The target is a type II toxin-antitoxin system RelE/ParE family toxin from Gammaproteobacteria.

Target sequence: MNKRRIVFSPRASERLAQIATFLSEQGLSNAFIINYLQQFERWLNQVLIEFPDSGIPMPEFGAEIRKVCYKKYSFVYRVTASQIEILTVYRENLP

Starting antibody Fv, with heavy and light chains each numbered sequentially: VH: EVQLVESGGGLVQPGGSLRLSCAASGFTFSKFDMTWVRQAPGKGLEWVSVIDKGGSTYYADSVKGRFTISRHNSKNTLFLQMNSLRAEDTAVYYCARVDVRDFFDVWGQGTTVTVSS VL: DIQMTQSPSSLSASVGDRVTITCRASQSVNNYLNWYQQKPGKAPKLLIFAASSLHTGAPSRFSGSGSGTDFTLTISSLQPEDFATYYCQQSYDGYKYTFGQGTKLEIK

In silico complex, binder last:
């Protein structure tokens, strides 16, 4: 069985860097921030590799685009044969 | 029908200013990043600027410091404020919608800016 | 900045021909490469995204291939409405997009 791999697009990676900067500005330590962001990847692996179609459809972006939420962050993704590509990340309820 | 309509183009002298507008309809404007792309007469496409749905802005080096991209989500409108205009800014200016997959899927018809003495 | 170079700059072909246009990036853009078609006096129109994914509404005779630095757009059987200028665009640096210089396709 060939498992898909979670990959972060360049946009999603920049969004994670912006989240890290925001958390640092709130006074959180680098160790906490690194662990916090690693929890996103671990959770995405647990859920999306086993259940790639479990996300909410995002029809405004196309039939193959879905969203999952974890810790008030939304992860918009698409599924290919070998990958689950995280296209962007955003925080629910932030302006 | 998803639609973008640019306006505000015209003739302006070097060093002058102009403000372009892009009116969006048929989609939830606040969910999309928005961009400006220009095309000088007889030339190829040149990306100018992007504003993400959260309001962060990015610019091509050729316009940085002179142009300001902005958006008004409740009015479904994208703007480009162009200051210190130069002859090389002469182009058709297109606004476009940026899909979450980083392509430009909806384009306006363009508005023409001519910078001439 | 990532420079995109298209080849050829122009070409002539007949209806029914198989046409191939290439795009080369100055550094790897993985598969973050889009293709657009532009007819004179009109806005560009997306054909291909992610190097090889056909955009909804684009004709199936268009296909894209490649990854990294070398990409191709192929038209399997040229139609009269395909005479246009074609642009590649990298989206790997999603905050500094760049286009190729364009390839003008003309009727022979």
């Amino acid at each position: 069985m060939n498992k898909r791999r979670i990959v972060f697009s360049p946009r999603a990676s920049e969004r994670l860097a912006q989240i890290a900067t925001f958390l640092s500005e709130q006074g959180l330590s680098n160790a906490f921030i690194i662990n916090y962001l690693q929890q996103f990847e671990r959770w995405l692996n647990q859920v999306l590799i086993e259940f790639p179609d479990s996300g909410i459809p995002m029809p405004e972006f196309g039939a193959e685009i879905r969203k999952v939420c974890y810790k008030k962050y939304s992860f918009v993704y698409r599924v290919t044969a070998s990958q689950i590509e995280i296209l962007t990340v955003y925080r629910e309820n932030l302006p | 029908e998803v639609q973008l309509v640019e306006s505000g183009g015209g003739l302006v002298q070097p060093g002058g200013s102009l403000r372009l507008s892009c009116a969006a309809s048929g989609f939830t404007f606040s969910k999309f990043d928005m961009t400006w792309v220009r095309q000088a007469p007889g030339k190829g496409l040149e990306w100018v600027s992007v504003i993400d749905k959260g309001g962060s802005t990015y610019y091509a080096d050729s316009v940085k410091g002179r142009f300001t991209i902005s958006r008004h989500n409740s009015k479904n409108t994208l703007f480009l404020q162009m200051n210190s205009l130069r002859a090389e800014d002469t182009a058709v200016y297109y606004c476009a919608r940026v899909d979450v997959r980083d392509f430009f899927d909806v384009w306006g018809q363009g508005t023409t800016v001519t910078v001439s003495s | 900045d990532i420079q995109m170079t298209q080849s050829p700059s122009s070409l002539s072909a007949s209806v029914g021909d198989r046409v191939t246009i290439t795009c080369r990036a100055s550094q790897s853009v993985n598969n973050y490469l889009n293709w657009y078609q532009q007819k004179p006096g009109k806005a560009p129109k997306l054909l291909i995204f992610a190097a090889s994914s056909l955009h909804t509404g684009a004709p199936s005779r268009f296909s894209g291939s490649g990854s990294g630095t070398d990409f191709t757009l192929t038209i399997s059987s040229l139609q009269p409405e395909d005479f246009a200028t074609y642009y590649c665009q990298q989206s790997y640096d999603g905050y500094k997009y760049t286009f190729g210089q364009g390839t003008k396709l003309e009727i022979k």

All structures and binding effects described here are computational predictions, not experimental findings.

The first design combines heavy D33H with light Y95Q and is predicted to bind far more loosely than its parent, the starting antibody. In the parent, heavy D33 forms a salt bridge with target R11, and light Y95 rests against target E14. Histidine gives up the negative charge and glutamine the aromatic surface, so either could be responsible. The variant yields no reliable bound structure, and the parent is kept.

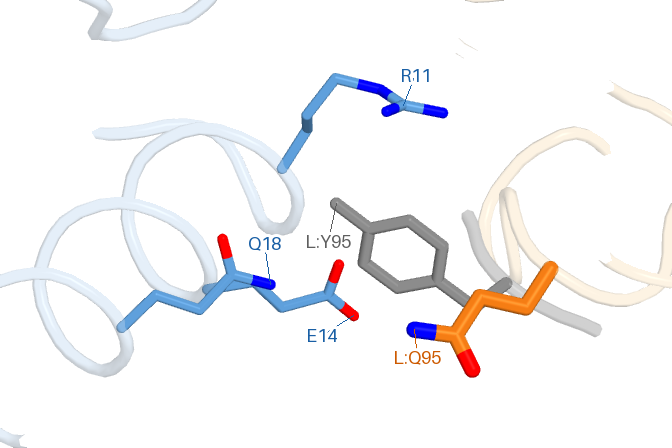
Light Y95Q beside target R11, E14 and Q18, with the old side chain in gray, the new one in orange and target residues in blue. Each close-up shows one of several predicted models, with close polar atoms joined by dashes; the description keeps to bonds found in a majority of the models.

For heavy G54D with light Y95R, predicted binding is higher. Heavy G54, in CDR-H2, has no stable contact, whereas the aspartate forms a salt bridge with target R15. Light 95 shifts from target E14 to lie against target R11, bringing two positive charges close, and heavy V100 loses contact with target T88. The new salt bridge is the likelier source of the gain, although the replacements are not tested separately. This design becomes the parent.

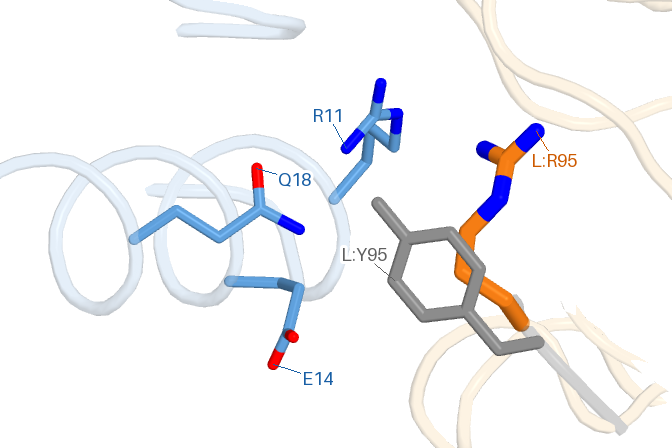
Light Y95R beside target R11, E14 and Q18.

Light S91K makes little difference to modelled binding. Serine and lysine alike only graze target P10, so the added charge finds no partner on the target. Elsewhere, heavy V100 gains contact with target V76 while light Y92 loses it with target P10. The parent stands.

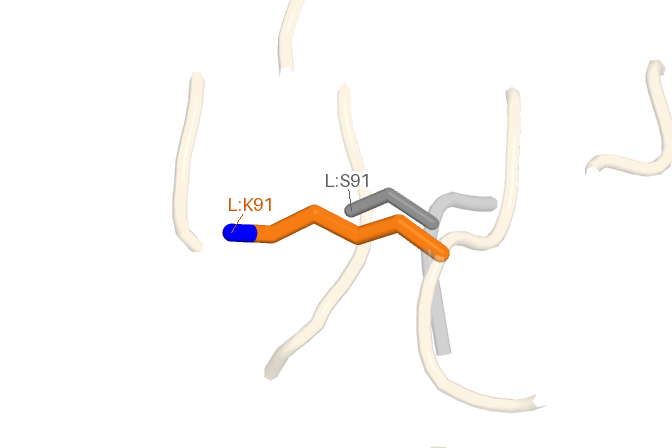
Light S91K, with no target residue near enough to be drawn.

With light Y32W and light R95P included, the binder is expected to fall far short of the parent. Light Y32, in CDR-L1, lies against target S9 and P10 and hydrogen-bonds to target E85, while light R95 touches target R11. Tryptophan may be too bulky for the first site and proline may distort CDR-L3, but no dependable complex emerges to distinguish these explanations. Neither replacement is kept.

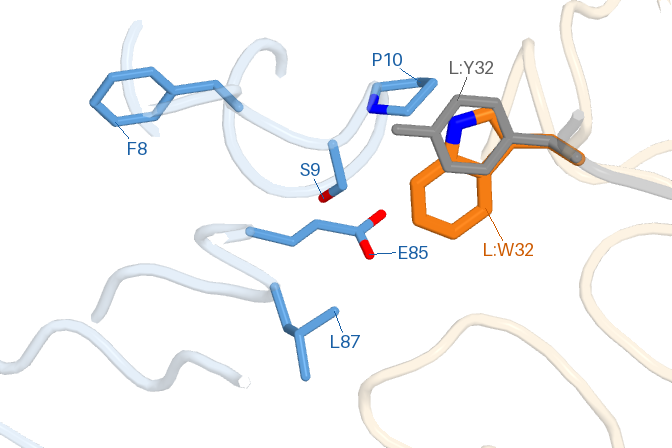
Light Y32W beside target F8, S9, P10, E85 and L87.

Light Y32R with light R95Y probably binds much more loosely than the parent, according to the prediction. Arginine could in principle pair with target E85, but it lacks the ring that covers target S9 and P10. Because light R95Y merely restores the starting residue, suspicion falls mainly on light Y32R. The binder cannot be placed with confidence, and the pair is dropped.

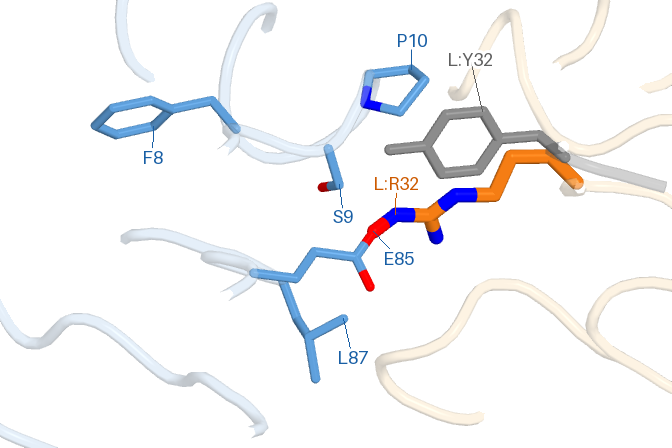
Light Y32R beside target F8, S9, P10, E85 and L87.

For heavy D102F with light Y92W, computed binding is far lower, and both are discarded. Heavy D102 only brushes target R11 in the parent, and light Y92 sits against target P10. Removing an acid near an arginine could be costly, as could crowding the interface with larger rings. Without a credible bound structure, the cause remains open.

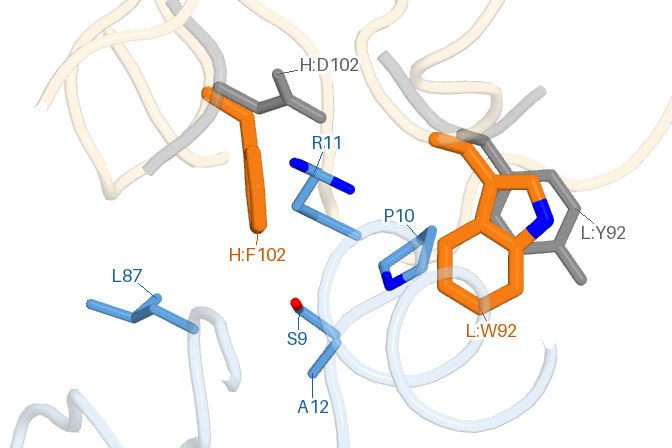
Heavy D102F and light Y92W, laid onto the parent's pose, beside target S9, P10, R11, A12 and L87.

Heavy V100N makes predicted binding much weaker and is not retained. This valine in CDR-H3 nestles against target F61 and L87, whereas the asparagine variant has no well-defined binding mode. The two side chains are similar in size, which suggests that the problem is polarity: an amide would shed water here with little hydrogen bonding in return.

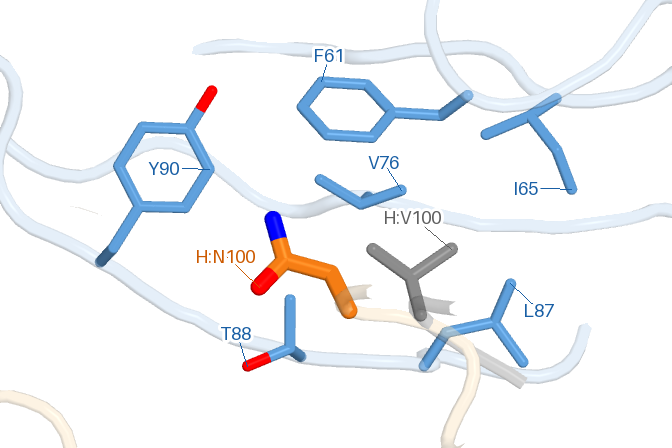
Heavy V100N beside target F61, I65, V76, L87, T88 and Y90.

With light S91V, the binder is expected to track the parent closely. Valine, like serine, scarcely reaches target P10. A backbone hydrogen bond appears between heavy D99 and target R11, but brings no evident benefit, and the parent is unchanged.

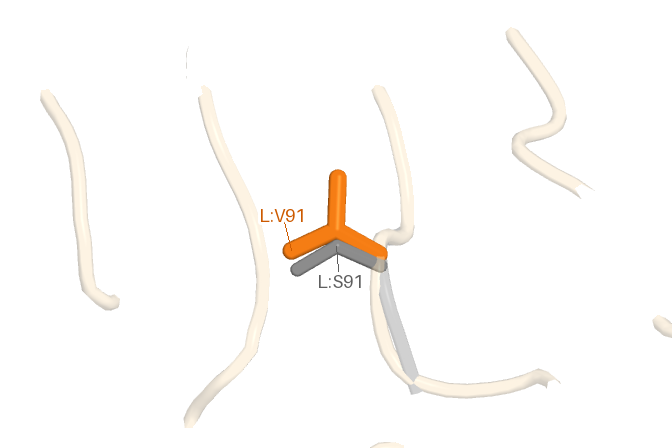
Light S91V, with no target residue near enough to be drawn.

Light Y32Q is flagged by the prediction as far looser than the parent and is set aside. Glutamine can donate a hydrogen bond, as tyrosine does to target E85, but offers no flat face to target S9 and P10. No trustworthy complex results, suggesting that a polar group alone is insufficient.

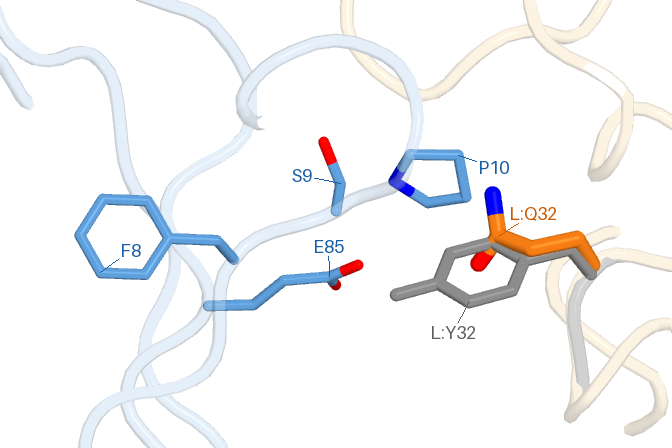
Light Y32Q, laid onto the parent's pose, beside target F8, S9, P10 and E85.

For light Y32L, modelled binding is far lower. Leucine provides nonpolar surface, but neither the ring that meets target P10 nor the hydroxyl that reaches target E85. The bound arrangement is again uncertain, so hydrophobicity alone also seems inadequate. The tyrosine stays.

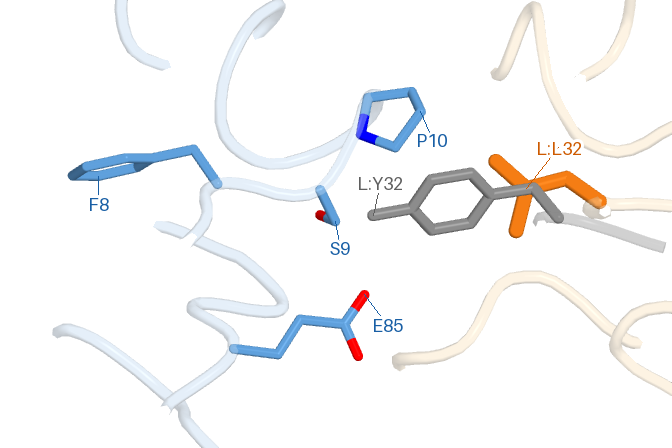
Light Y32L beside target F8, S9, P10 and E85.

Heavy Y58R leaves predicted binding about the same. The tyrosine hydrogen-bonds to target Q18, whereas the arginine loses that bond and approaches the like charge of target R11. Both changes look unfavorable, so the contacts do not explain the tolerance. The parent is retained.

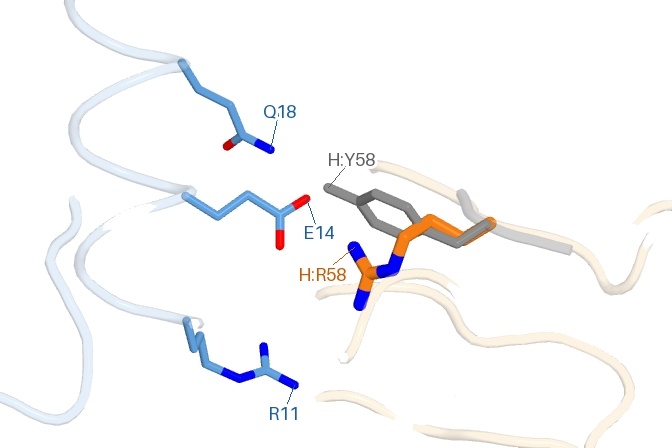
Heavy Y58R beside target R11, E14 and Q18.

A binder carrying light Y32F is expected to underperform the parent by a wide margin. Phenylalanine keeps the ring that lies on target S9 and P10 and lacks only the hydroxyl that bonds to target E85, yet no convincing complex is found. In this parent, ring and hydroxyl appear to be needed together, and the tyrosine is kept.

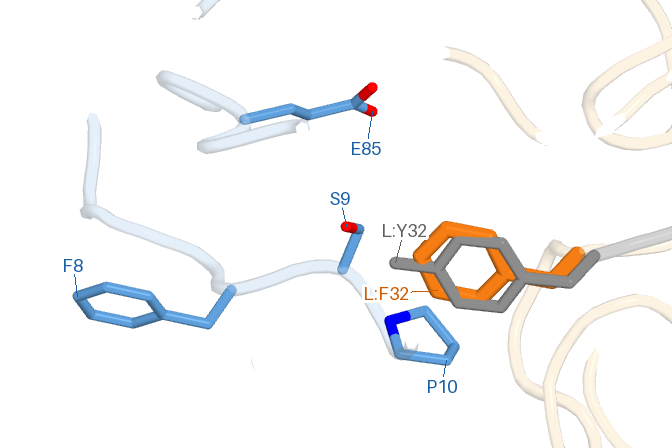
Light Y32F beside target F8, S9, P10 and E85.

Heavy D99Y is predicted to be much looser than the parent and is rejected. The aspartate makes only glancing contact with target F61, and the variant cannot be positioned reliably. Direct contacts explain little here, although the aspartate may support the shape of CDR-H3 or the ring may simply not fit.

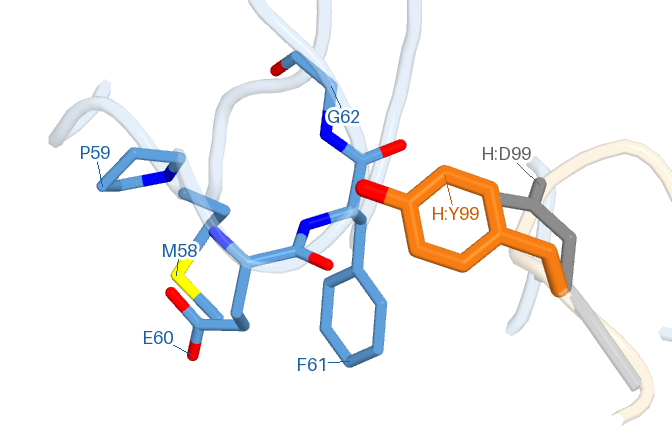
Heavy D99Y, laid onto the parent's pose, beside target M58, P59, E60, F61 and G62.

For light S91Y, computed binding is higher, and this design becomes the parent. Tyrosine packs against target P10, which serine, lysine and valine hardly reach. Aromatic rings pair well with proline, and this plausibly accounts for the gain. Light Y92 loses its own contact with target P10, and light Y32 its hydrogen bond to target E85, so that bond is apparently dispensable in this new setting.

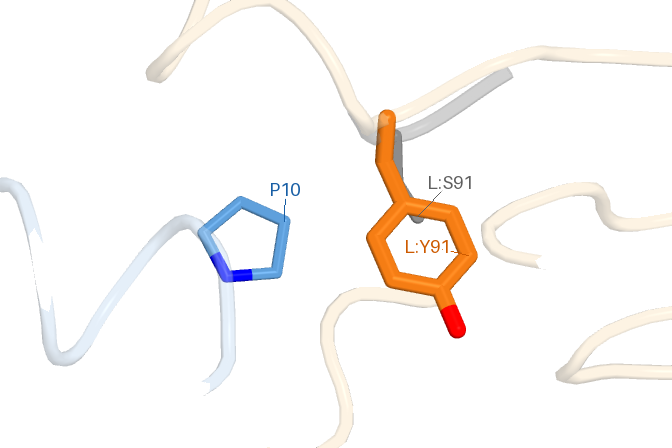
Light S91Y beside target P10.

Heavy K53F makes predicted binding stronger and is carried forward. Both side chains lie against target Y90, but phenylalanine offers an aromatic surface and removes a positive charge from a loop that faces target arginines. Neighboring heavy D52 also gains a salt bridge with target R15. Better packing and better charge pairing may both contribute.

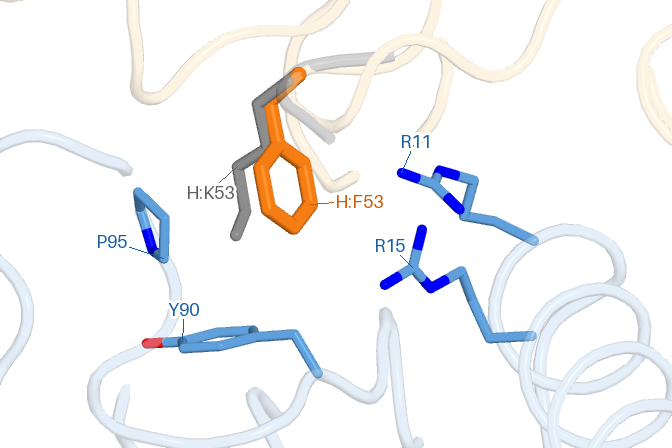
Heavy K53F beside target R11, R15, Y90 and P95.

The best design overall carries heavy K53F and G54D with light S91Y and Y95R. It has a confidently modelled interface and is predicted to bind far better than the starting antibody.

Final sequence: VH: EVQLVESGGGLVQPGGSLRLSCAASGFTFSKFDMTWVRQAPGKGLEWVSVIDFDGSTYYADSVKGRFTISRHNSKNTLFLQMNSLRAEDTAVYYCARVDVRDFFDVWGQGTTVTVSS VL: DIQMTQSPSSLSASVGDRVTITCRASQSVNNYLNWYQQKPGKAPKLLIFAASSLHTGAPSRFSGSGSGTDFTLTISSLQPEDFATYYCQQYYDGRKYTFGQGTKLEIK

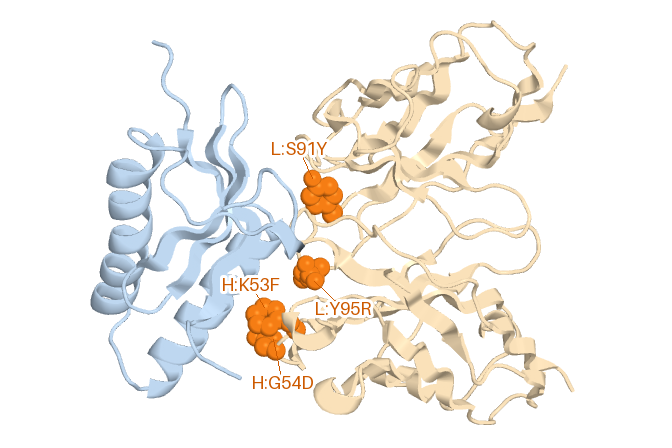
The final complex, with the target in pale blue, the binder in pale orange and side chains that differ from the start as orange spheres.

Against this target, the predictions favor acidic residues facing the helical arginines: heavy D33 and D52 for target R11, and heavy D52 and D54 for target R15. They favor aromatic rings at light 32 and 91 against target P10, tyrosine in both cases, and phenylalanine at heavy 53 against target Y90. Target F61 calls for nonpolar contact, supplied by heavy V100 and F32. The basic residues heavy K31 and R101 pair with target E60 and E64 respectively, although neither is varied, while heavy 58 accepts either tyrosine or arginine.

The predictions disfavor replacing light Y32, even with phenylalanine, placing a polar amide at heavy 100, or introducing a bulky ring at heavy 99. Removing the acids at heavy 33 and 102 also warrants caution, though each is tested only alongside another replacement.